# Fitting a nanobody to a YokE-like PH domain

The site on this YokE-like PH domain-containing protein posed a problem of mixed chemistry. A β-strand offered backbone hydrogen bonds, but hydrophobic side chains lay among glutamates, with a histidine and an arginine nearby. A binder had to cover the greasy surface without stranding the polar groups. Nothing here was measured: structures and binding outcomes alike are predictions.

Target sequence: MNPILTAAKQLLHKEEKILSTLKCSLTGYTITHKVPYPGMLLATNQRLLFFSQYKNTFIAEFDYEKILSIETKRRIFDKKIIFYYEDEYITLGYITSSNVEAFIDLLQRNSKTSTGL

Starting nanobody: QVQLQESGGGLVQAGGSLRLSCAASGTILSIYFAGWYRQAPGKERELVAGILRSGSTLYADSVKGRFTISRDNAKNTVYLQMNSLKPEDTAVYYCAVGRRSWLSDLGVADYWGQGTQVTVSS

Co-folded model of the target and the binder:
Amino acid sequence: MNPILTAAKQLLHKEEKILSTLKCSLTGYTITHKVPYPGMLLATNQRLLFFSQYKNTFIAEFDYEKILSIETKRRIFDKKIIFYYEDEYITLGYITSSNVEAFIDLLQRNSKTSTGL
Amino acid sequence: QVQLQESGGGLVQAGGSLRLSCAASGTILSIYFAGWYRQAPGKERELVAGILRSGSTLYADSVKGRFTISRDNAKNTVYLQMNSLKPEDTAVYYCAVGRRSWLSDLGVADYWGQGTQVTVSS
Repeated sequence: MNPILTAAKQLLHKEEKILSTLKCSLTGYTITHKVPYPGMLLATNQRLLFFSQYKNTFIAEFDYEKILSIETKRRIFDKKIIFYYEDEYITLGYITSSNVEAFIDLLQRNSKTSTGL
Repeated sequence: QVQLQESGGGLVQAGGSLRLSCAASGTILSIYFAGWYRQAPGKERELVAGILRSGSTLYADSVKGRFTISRDNAKNTVYLQMNSLKPEDTAVYYCAVGRRSWLSDLGVADYWGQGTQVTVSS
């Protein structure tokens, strides 16, 4: 089992299930000084999680209902997902997973349903 | 501003137990990451245990199964229960809290307590 998935499962709530994963890097302005942190993004039935790949202690938790916008940028070898969360843009780049379009669809569905509740 | 006050440190024999407390003012612990870090002489500060705003917990491999982090939201306090203490657990223990509700930067926290000494004699 992937070491990141093993660590992530220990952080999940009792009823929380992983619905999809995305291998990528996370960049934020105030926390990473614009340096990409490689890791894994996990969409669960409750929230969006990001775990850094190494013994870096960087874990992000995003409530679906607070994701305000989702943009995608597509280049031949570089796809990016950008979303606005609270007061900051979060960039997910260096996406190496082949399921990126399915992941985006899931993220959009979960974010839109939380605003209707 | 945010103030963190650690208590519960002291001298204990190997195999003993201690419970550390970190009371916070100027912030609400339940909406941020909180963690316990330790630093032994000549070593880098390391994360011992963390509790995320969601309530999920993380532990260093060296303390897993012996230490338990918990949080009492009503008292705005985070605890570290330390059992089966070893001489290598000797360090100054620090409480630390993040400043973003969505981020747990377990390597660098925004606010720190002054520390409490834990000494484990063999």

Numbering runs sequentially along each chain, with no antibody scheme, and every swap is in the binder. In the starting design, the first lead, CDR3 ran along the target's T57 to E61, pairing backbones and laying its W102 against target A60, F62, Y85 and I90. CDR2 covered target L11 and hydrogen-bonded to target H13, R47 and E61.

## 1. S56->Y + S104->T

With S56->Y + S104->T, the modelled complex seemed more loosely bound. In CDR2, S56 had hydrogen-bonded to the backbone of target L11; in CDR3, S104 had paired backbones with target I59. The variant had no reliable placement, so crowding by the ring or the added methyl remained a guess.

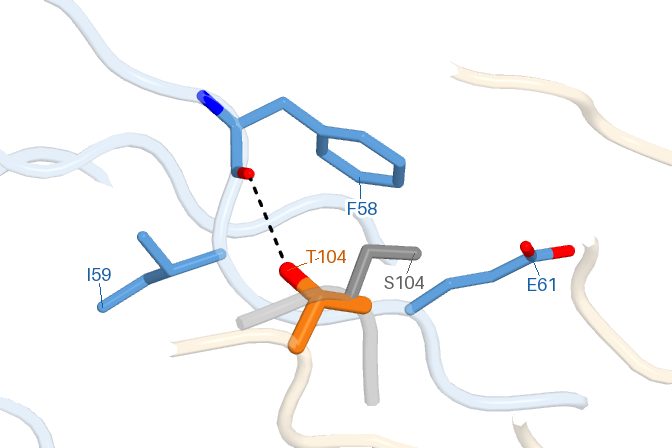
S104->T beside target F58, I59 and E61, with the old side chain gray, the new orange and target residues blue. Throughout, dashed lines are the polar contacts of just the one model drawn; the text goes by what most predictions agree on, which may be fewer bonds.

## 2. S56->A + L58->S

The binder bearing S56->A + L58->S was predicted to underperform the current lead badly. Alanine removed the hydroxyl at target L11, while serine gave up the leucine's hydrophobic cover of target L11 and I59. No convincing complex emerged, perhaps because CDR2 had lost both kinds of grip.

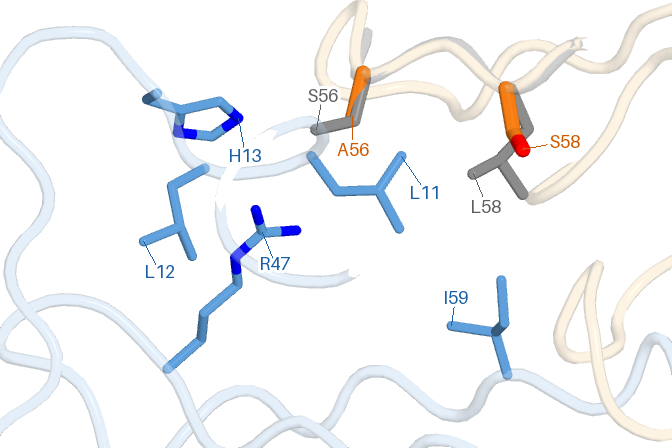
S56->A + L58->S laid onto the earlier pose, near target L11, H13, R47 and I59.

## 3. W102->Y + L103->F

Versus the current lead, W102->Y + L103->F bound better in the prediction, and both swaps were kept. Y102 retained only target F62 from the tryptophan's partners and lost its backbone bond to target E61, but hydrogen-bonded to target E88. F103 merely grazed the strand where leucine had rested against target F58. A hydroxyl may have suited the patch's acidic rim, though the sparser contacts did not really explain the gain.

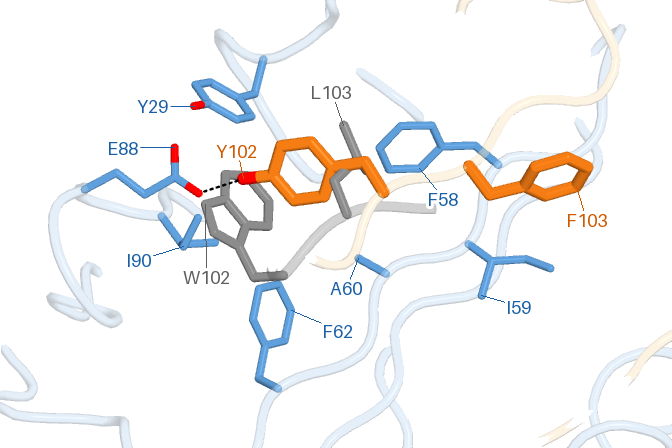
W102->Y + L103->F near target F58, F62, E88 and I90, with the old binder laid onto the new pose.

## 4. S54->D + D110->E

The binder with S54->D + D110->E fell far short of the current lead in predicted binding, with no dependable pose. S54 had hydrogen-bonded to target R47 and E61, whereas D110 only brushed target I31. Aspartate might suit the arginine, but it would also face the glutamate, making repulsion a plausible cause.

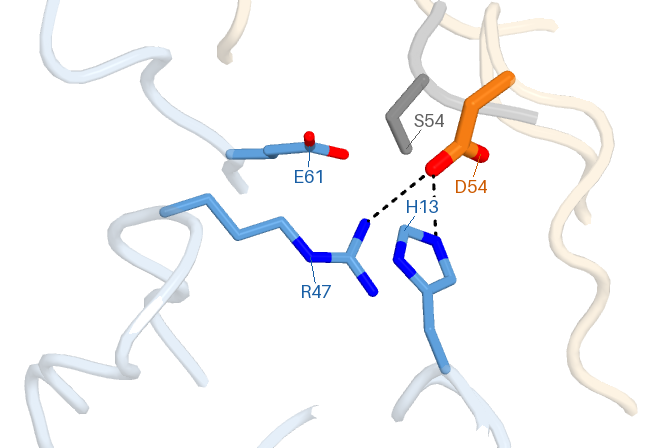
S54->D beside target H13, R47 and E61.

## 5. F103->Y + S104->A + V108->N

The F103->Y + S104->A + V108->N variant gained a great deal of predicted affinity and became the current lead. Y103 settled against target I31, F58 and A60, where phenylalanine had hardly engaged. A104 restored the backbone bond to target I59 that serine had lost in the previous lead, while N108 made no lasting contact.

Elsewhere, the binder's Y32 engaged target E61, its S54 regained a backbone bond to target H13, and its R53 no longer sat near the like charge of target K66. The interface seemed better seated overall, but no single swap could be credited.

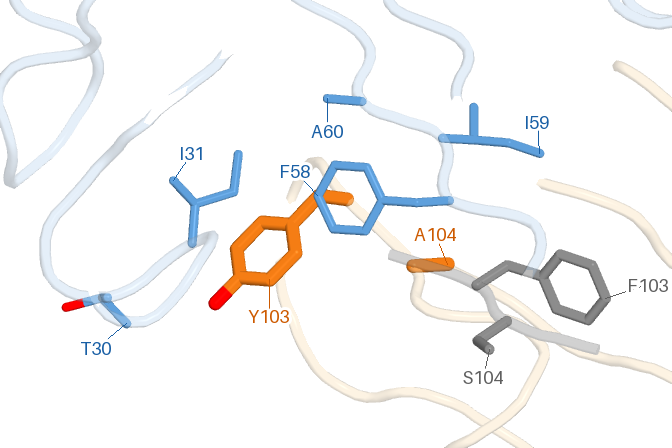
F103->Y + S104->A near target I31, F58, I59 and A60, with the old binder laid onto the new pose.

## 6. L58->R + D105->G

Once L58->R + D105->G was in the sequence, predicted affinity was much lower and the placement uncertain. L58 had lain against target Q10 and L11; D105 had only skimmed target N56 to F58. Arginine brought charge to a largely nonpolar contact, and glycine may have slackened CDR3.

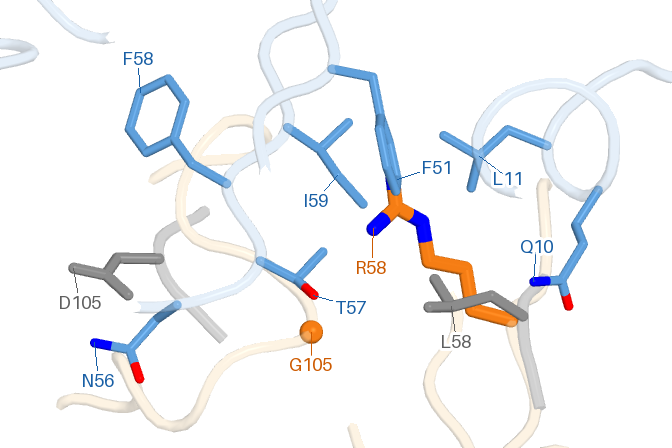
L58->R + D105->G laid onto the earlier pose, near target Q10, L11, N56 and F58.

## 7. D105->E + L106->R + G107->P

With D105->E + L106->R + G107->P, the modelled complex seemed far more loosely bound. E105 gained a hydrogen bond to target T57, but R106 lost the leucine's backbone bond to that residue and its contact with target I59. P107 made no stable contact either. The binder shifted, breaking its links from Y32 to target E61 and S54 to target H13. Arginine or the rigid proline may have disturbed the strand pairing.

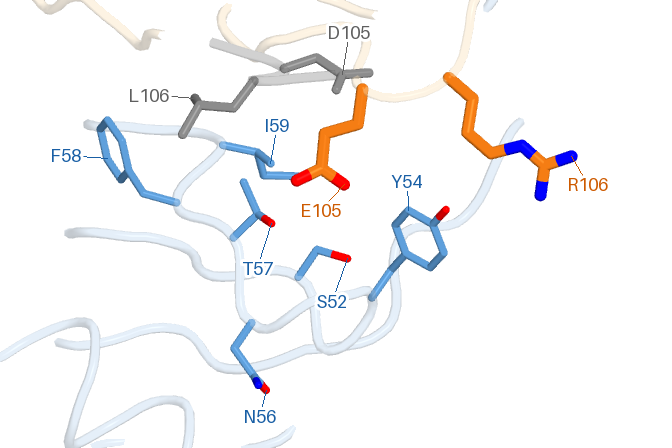
D105->E + L106->R near target N56, T57, F58 and I59.

## 8. L58->Y + L106->E

The binder bearing L58->Y + L106->E was predicted to perform about like the current lead, and was not kept. E106 gave up the leucine's hold on target T57 and I59. In a shifted pose, Y58 left target L11, spread across target Q10, F51, T57 and I59, and hydrogen-bonded to target Q53. The binder's Y32 switched from target E61 to E86. New CDR2 contacts may have offset the CDR3 loss.

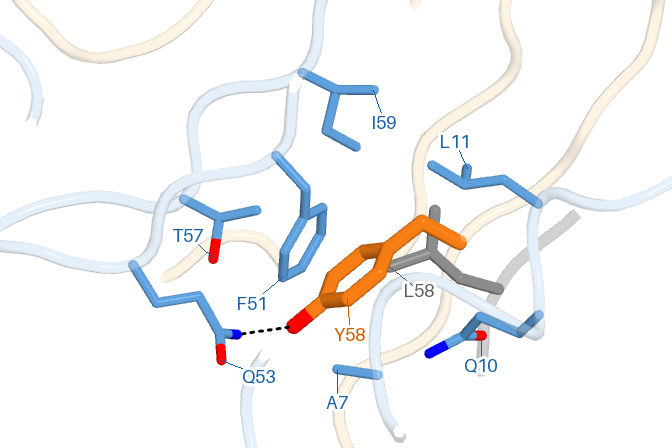
L58->Y among target Q10, F51, Q53, T57 and I59.

## 9. Y32->W + Y102->W + Y103->F

Versus the current lead, Y32->W + Y102->W + Y103->F bound worse in the prediction. W32, in CDR1, still hydrogen-bonded to target E61 and added target I59, while F103 kept the tyrosine's partners. W102 reached target I90 but lost the hydrogen bond to target E88. The extra hydrophobic contact may not have repaid that loss.

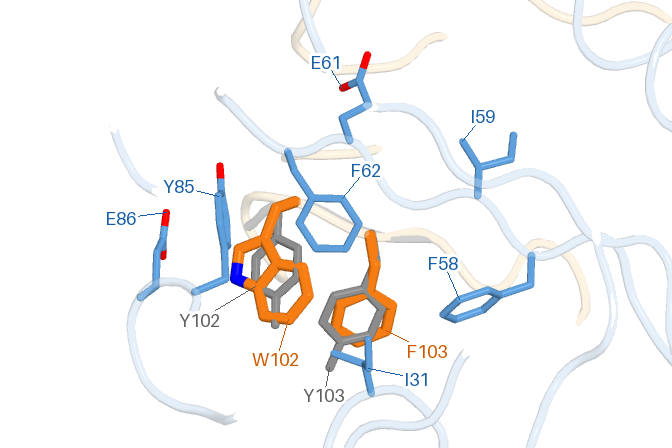
Y102->W + Y103->F near target I31, F58, F62 and Y85.

## 10. S56->Y + Y59->L

The binder with S56->Y + Y59->L was predicted to trail the current lead by a wide margin, and could not be placed reliably. S56 by now hydrogen-bonded to target H13 and R47 as well as the L11 backbone, a niche probably too tight for a ring. Y59 had bonded to target Q10 through its backbone, which leucine could in principle also do.

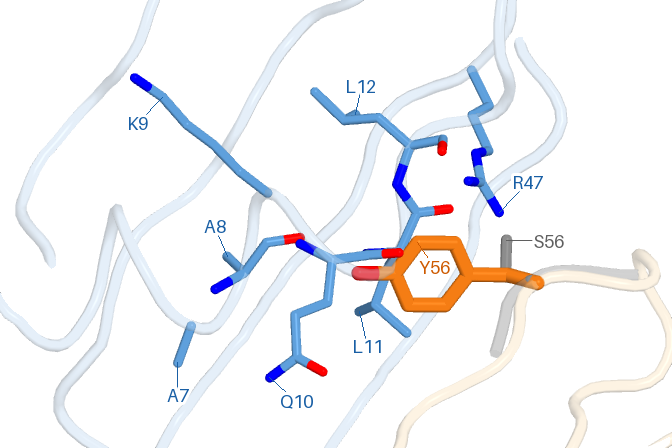
S56->Y laid onto the earlier pose, near target Q10, L11, L12 and R47.

## 11. Y102->W + L106->R

The Y102->W + L106->R variant lost much of its predicted affinity. W102 lay against target A60, F62 and I90, without the tyrosine's bonds to target E61 and E88. R106 left target T57 and I59 and only brushed target N56. The pose shifted, returning the binder's R53 to the vicinity of target K66. Weakening both ends of the CDR3 contact probably unseated it.

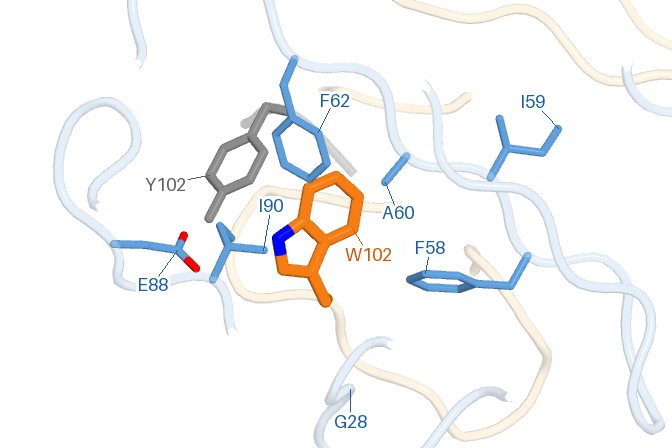
Y102->W near target A60, F62, E88 and I90, with the old binder laid onto the new pose.

## 12. T57->F + Y103->E + D105->F

Once T57->F + Y103->E + D105->F was introduced, predicted affinity was far lower, and no trustworthy pose was found. The binder's T57 and D105 had been peripheral, whereas Y103 had covered target I31, F58 and A60. A carboxylate would be costly to bury there, though the new phenylalanines may also have interfered.

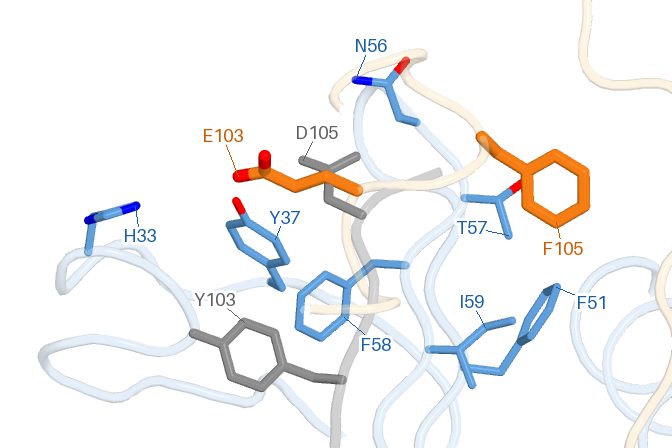
Y103->E + D105->F laid onto the earlier pose, near target Y37, N56, T57 and F58.

## 13. L52->F + T57->L

With L52->F + T57->L, the modelled complex seemed much more loosely bound. F52 lay against target L11 and I59 instead of the leucine's partner, target E61. L57 stayed as marginal as the threonine. The binder's S54 lost its backbone bond to target H13, suggesting that added bulk had nudged CDR2 out of place.

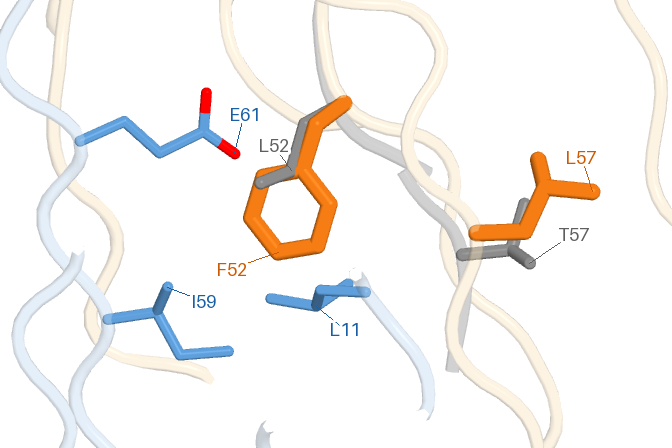
L52->F + T57->L near target L11, I59 and E61.

## 14. L52->Y + S56->F + L106->E

The binder bearing L52->Y + S56->F + L106->E was predicted to underperform the current lead severely, with no credible placement. L52 had rested on target E61, and F56 could not reproduce the serine's side-chain bonds around target L11, H13 and R47. L106->E, which replaced the leucine on target T57 and I59, had been tolerated alongside Y58, so suspicion leaned toward the rings.

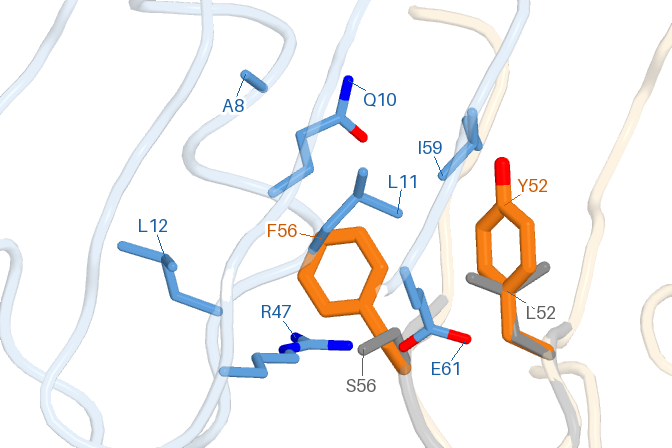
S56->F + L52->Y laid onto the earlier pose, near target L11, R47, I59 and E61.

## 15. L29->F + Y102->W

Versus the current lead, L29->F + Y102->W bound worse by prediction. Binder position 29 made no persistent contact in either form, so this was the clearest look at tryptophan. W102 kept the tyrosine's hydrophobic partners and added target I90, but the bond to target E88 vanished, as did that from the binder's S101 to target E86. The acidic rim seemed to prefer tyrosine.

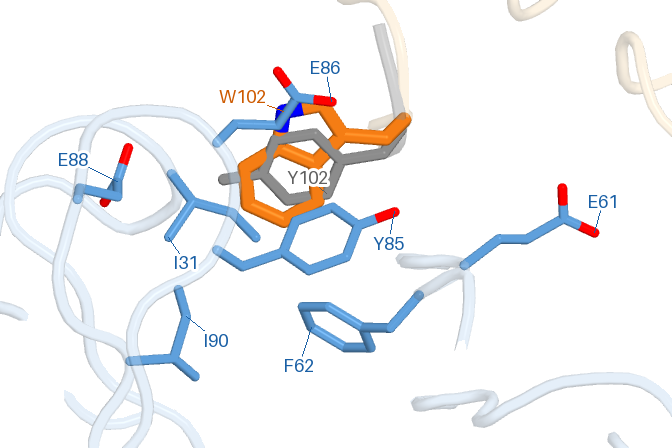
Y102->W among target I31, F62, Y85, E86, E88 and I90.

## 16. L58->P + Y103->D

The binder with L58->P + Y103->D fell well below the current lead in predicted binding, and its pose was unresolved. Proline could have distorted CDR2 where leucine met target Q10 and L11. Aspartate offered charge to the hydrophobic surface of target I31, F58 and A60 that tyrosine had covered. Either could have sufficed.

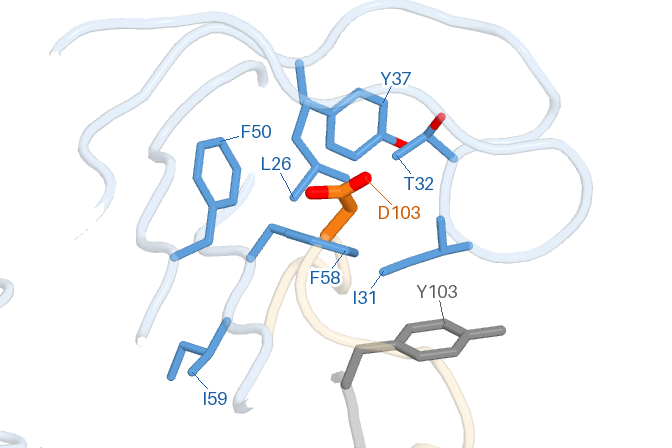
Y103->D laid onto the earlier pose, near target I31, Y37, F58 and I59.

## 17. Y32->F + R99->T

The Y32->F + R99->T variant gained predicted affinity and became the current lead. F32 still leaned on target E61, without the tyrosine's hydrogen bond, so that bond was apparently dispensable. Neither residue at binder position 99 held a contact, but the binder's D105 gained a hydrogen bond to target N56. CDR3 may have settled differently; the contacts did not show which swap helped.

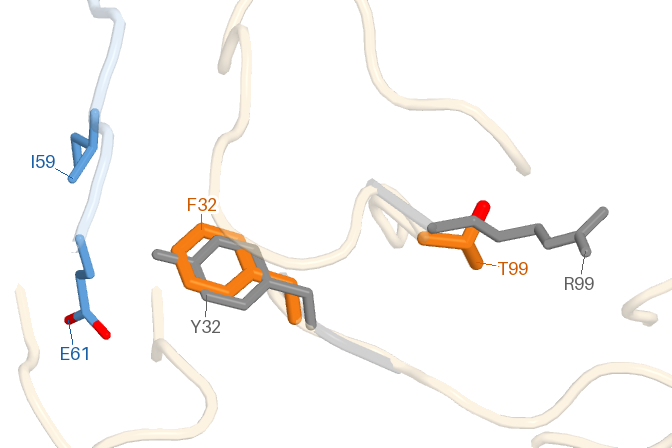
Y32->F + R99->T, with target I59 and E61.

## 18. S54->Y + Y102->I

Once S54->Y + Y102->I was in place, predicted affinity was much lower. Y54 kept the backbone bond to target H13 but traded the serine's bonds with target R47 and E61 for one with target D63. I102 preserved backbone pairing and contact with target I31, F62 and Y85, yet lost target E86 and E88. Both swaps removed well-placed hydroxyls, a likely source of the drop.

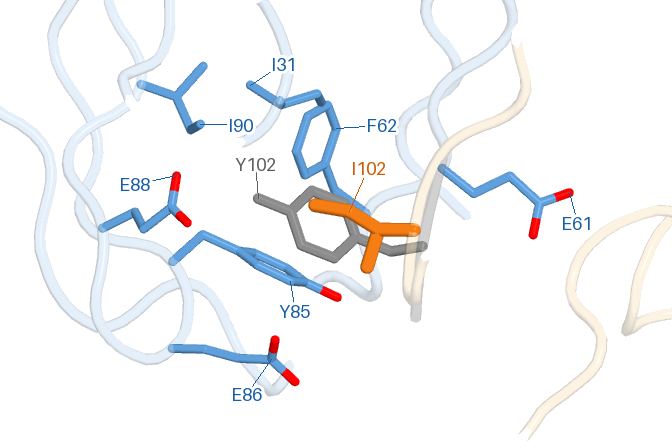
Y102->I near target I31, F62, Y85, E86 and E88.

## 19. Y103->L + G107->S

With Y103->L + G107->S, the modelled complex seemed far more loosely bound. L103 kept the tyrosine's partners, target I31, F58 and A60, and added target Y37. S107, like the glycine, only skimmed target N56 and T57. The binder's D105 lost its bond to target N56, and its L52 left target E61. Contacts explained so large a drop poorly; ring shape or glycine's backbone freedom may have mattered.

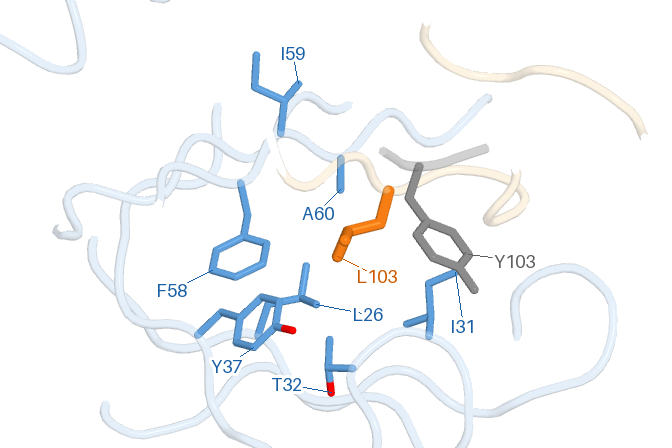
Y103->L among target I31, Y37, F58 and A60.

## The resulting design

Variant 17 was the best overall, predicted to bind far better than the start and with a confidently modelled interface. Its net changes were Y32->F + R99->T + W102->Y + L103->Y + S104->A + V108->N.

Final sequence: QVQLQESGGGLVQAGGSLRLSCAASGTILSIFFAGWYRQAPGKERELVAGILRSGSTLYADSVKGRFTISRDNAKNTVYLQMNSLKPEDTAVYYCAVGTRSYYADLGNADYWGQGTQVTVSS

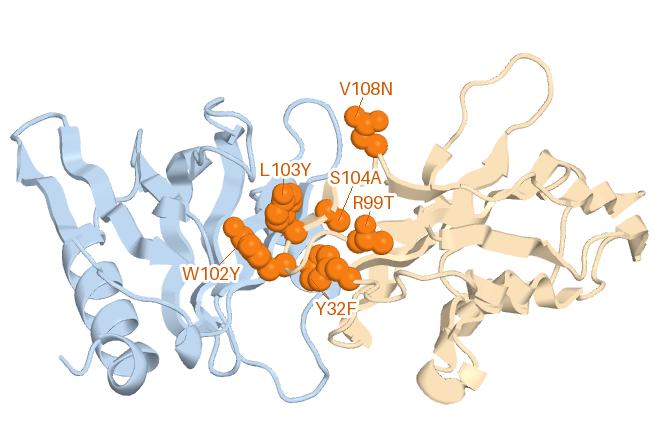
The final complex, target pale blue and binder pale orange, with side chains that differ from the start as orange spheres.

## What this target wants

The predictions favored a CDR3 whose positions 102, 104 and 106 paired backbones with target E61, I59 and T57. Tyrosine was preferred at 102, covering target F62 and Y85 while bonding to target E88, and at 103, over target I31, F58 and A60. Alanine suited 104 and leucine 106, with S101 and D105 bonding to target E86 and N56 on either side.

In CDR2, the predictions favored small hydroxyl side chains at 54 and 56, facing target H13 and R47, and leucines at 52 and 58. Tyrosine at 58 was tolerated with E106 in a shifted pose. In CDR1, phenylalanine at 32 sufficed against target E61.

They disfavored variants with rings at 52, 54 or 56, acids at 54 or 103, arginine at 58 or 106, prolines at 58 or 107, or a return to tryptophan at 102. Because swaps always came in groups, each preference is an inference, firmest where it recurred.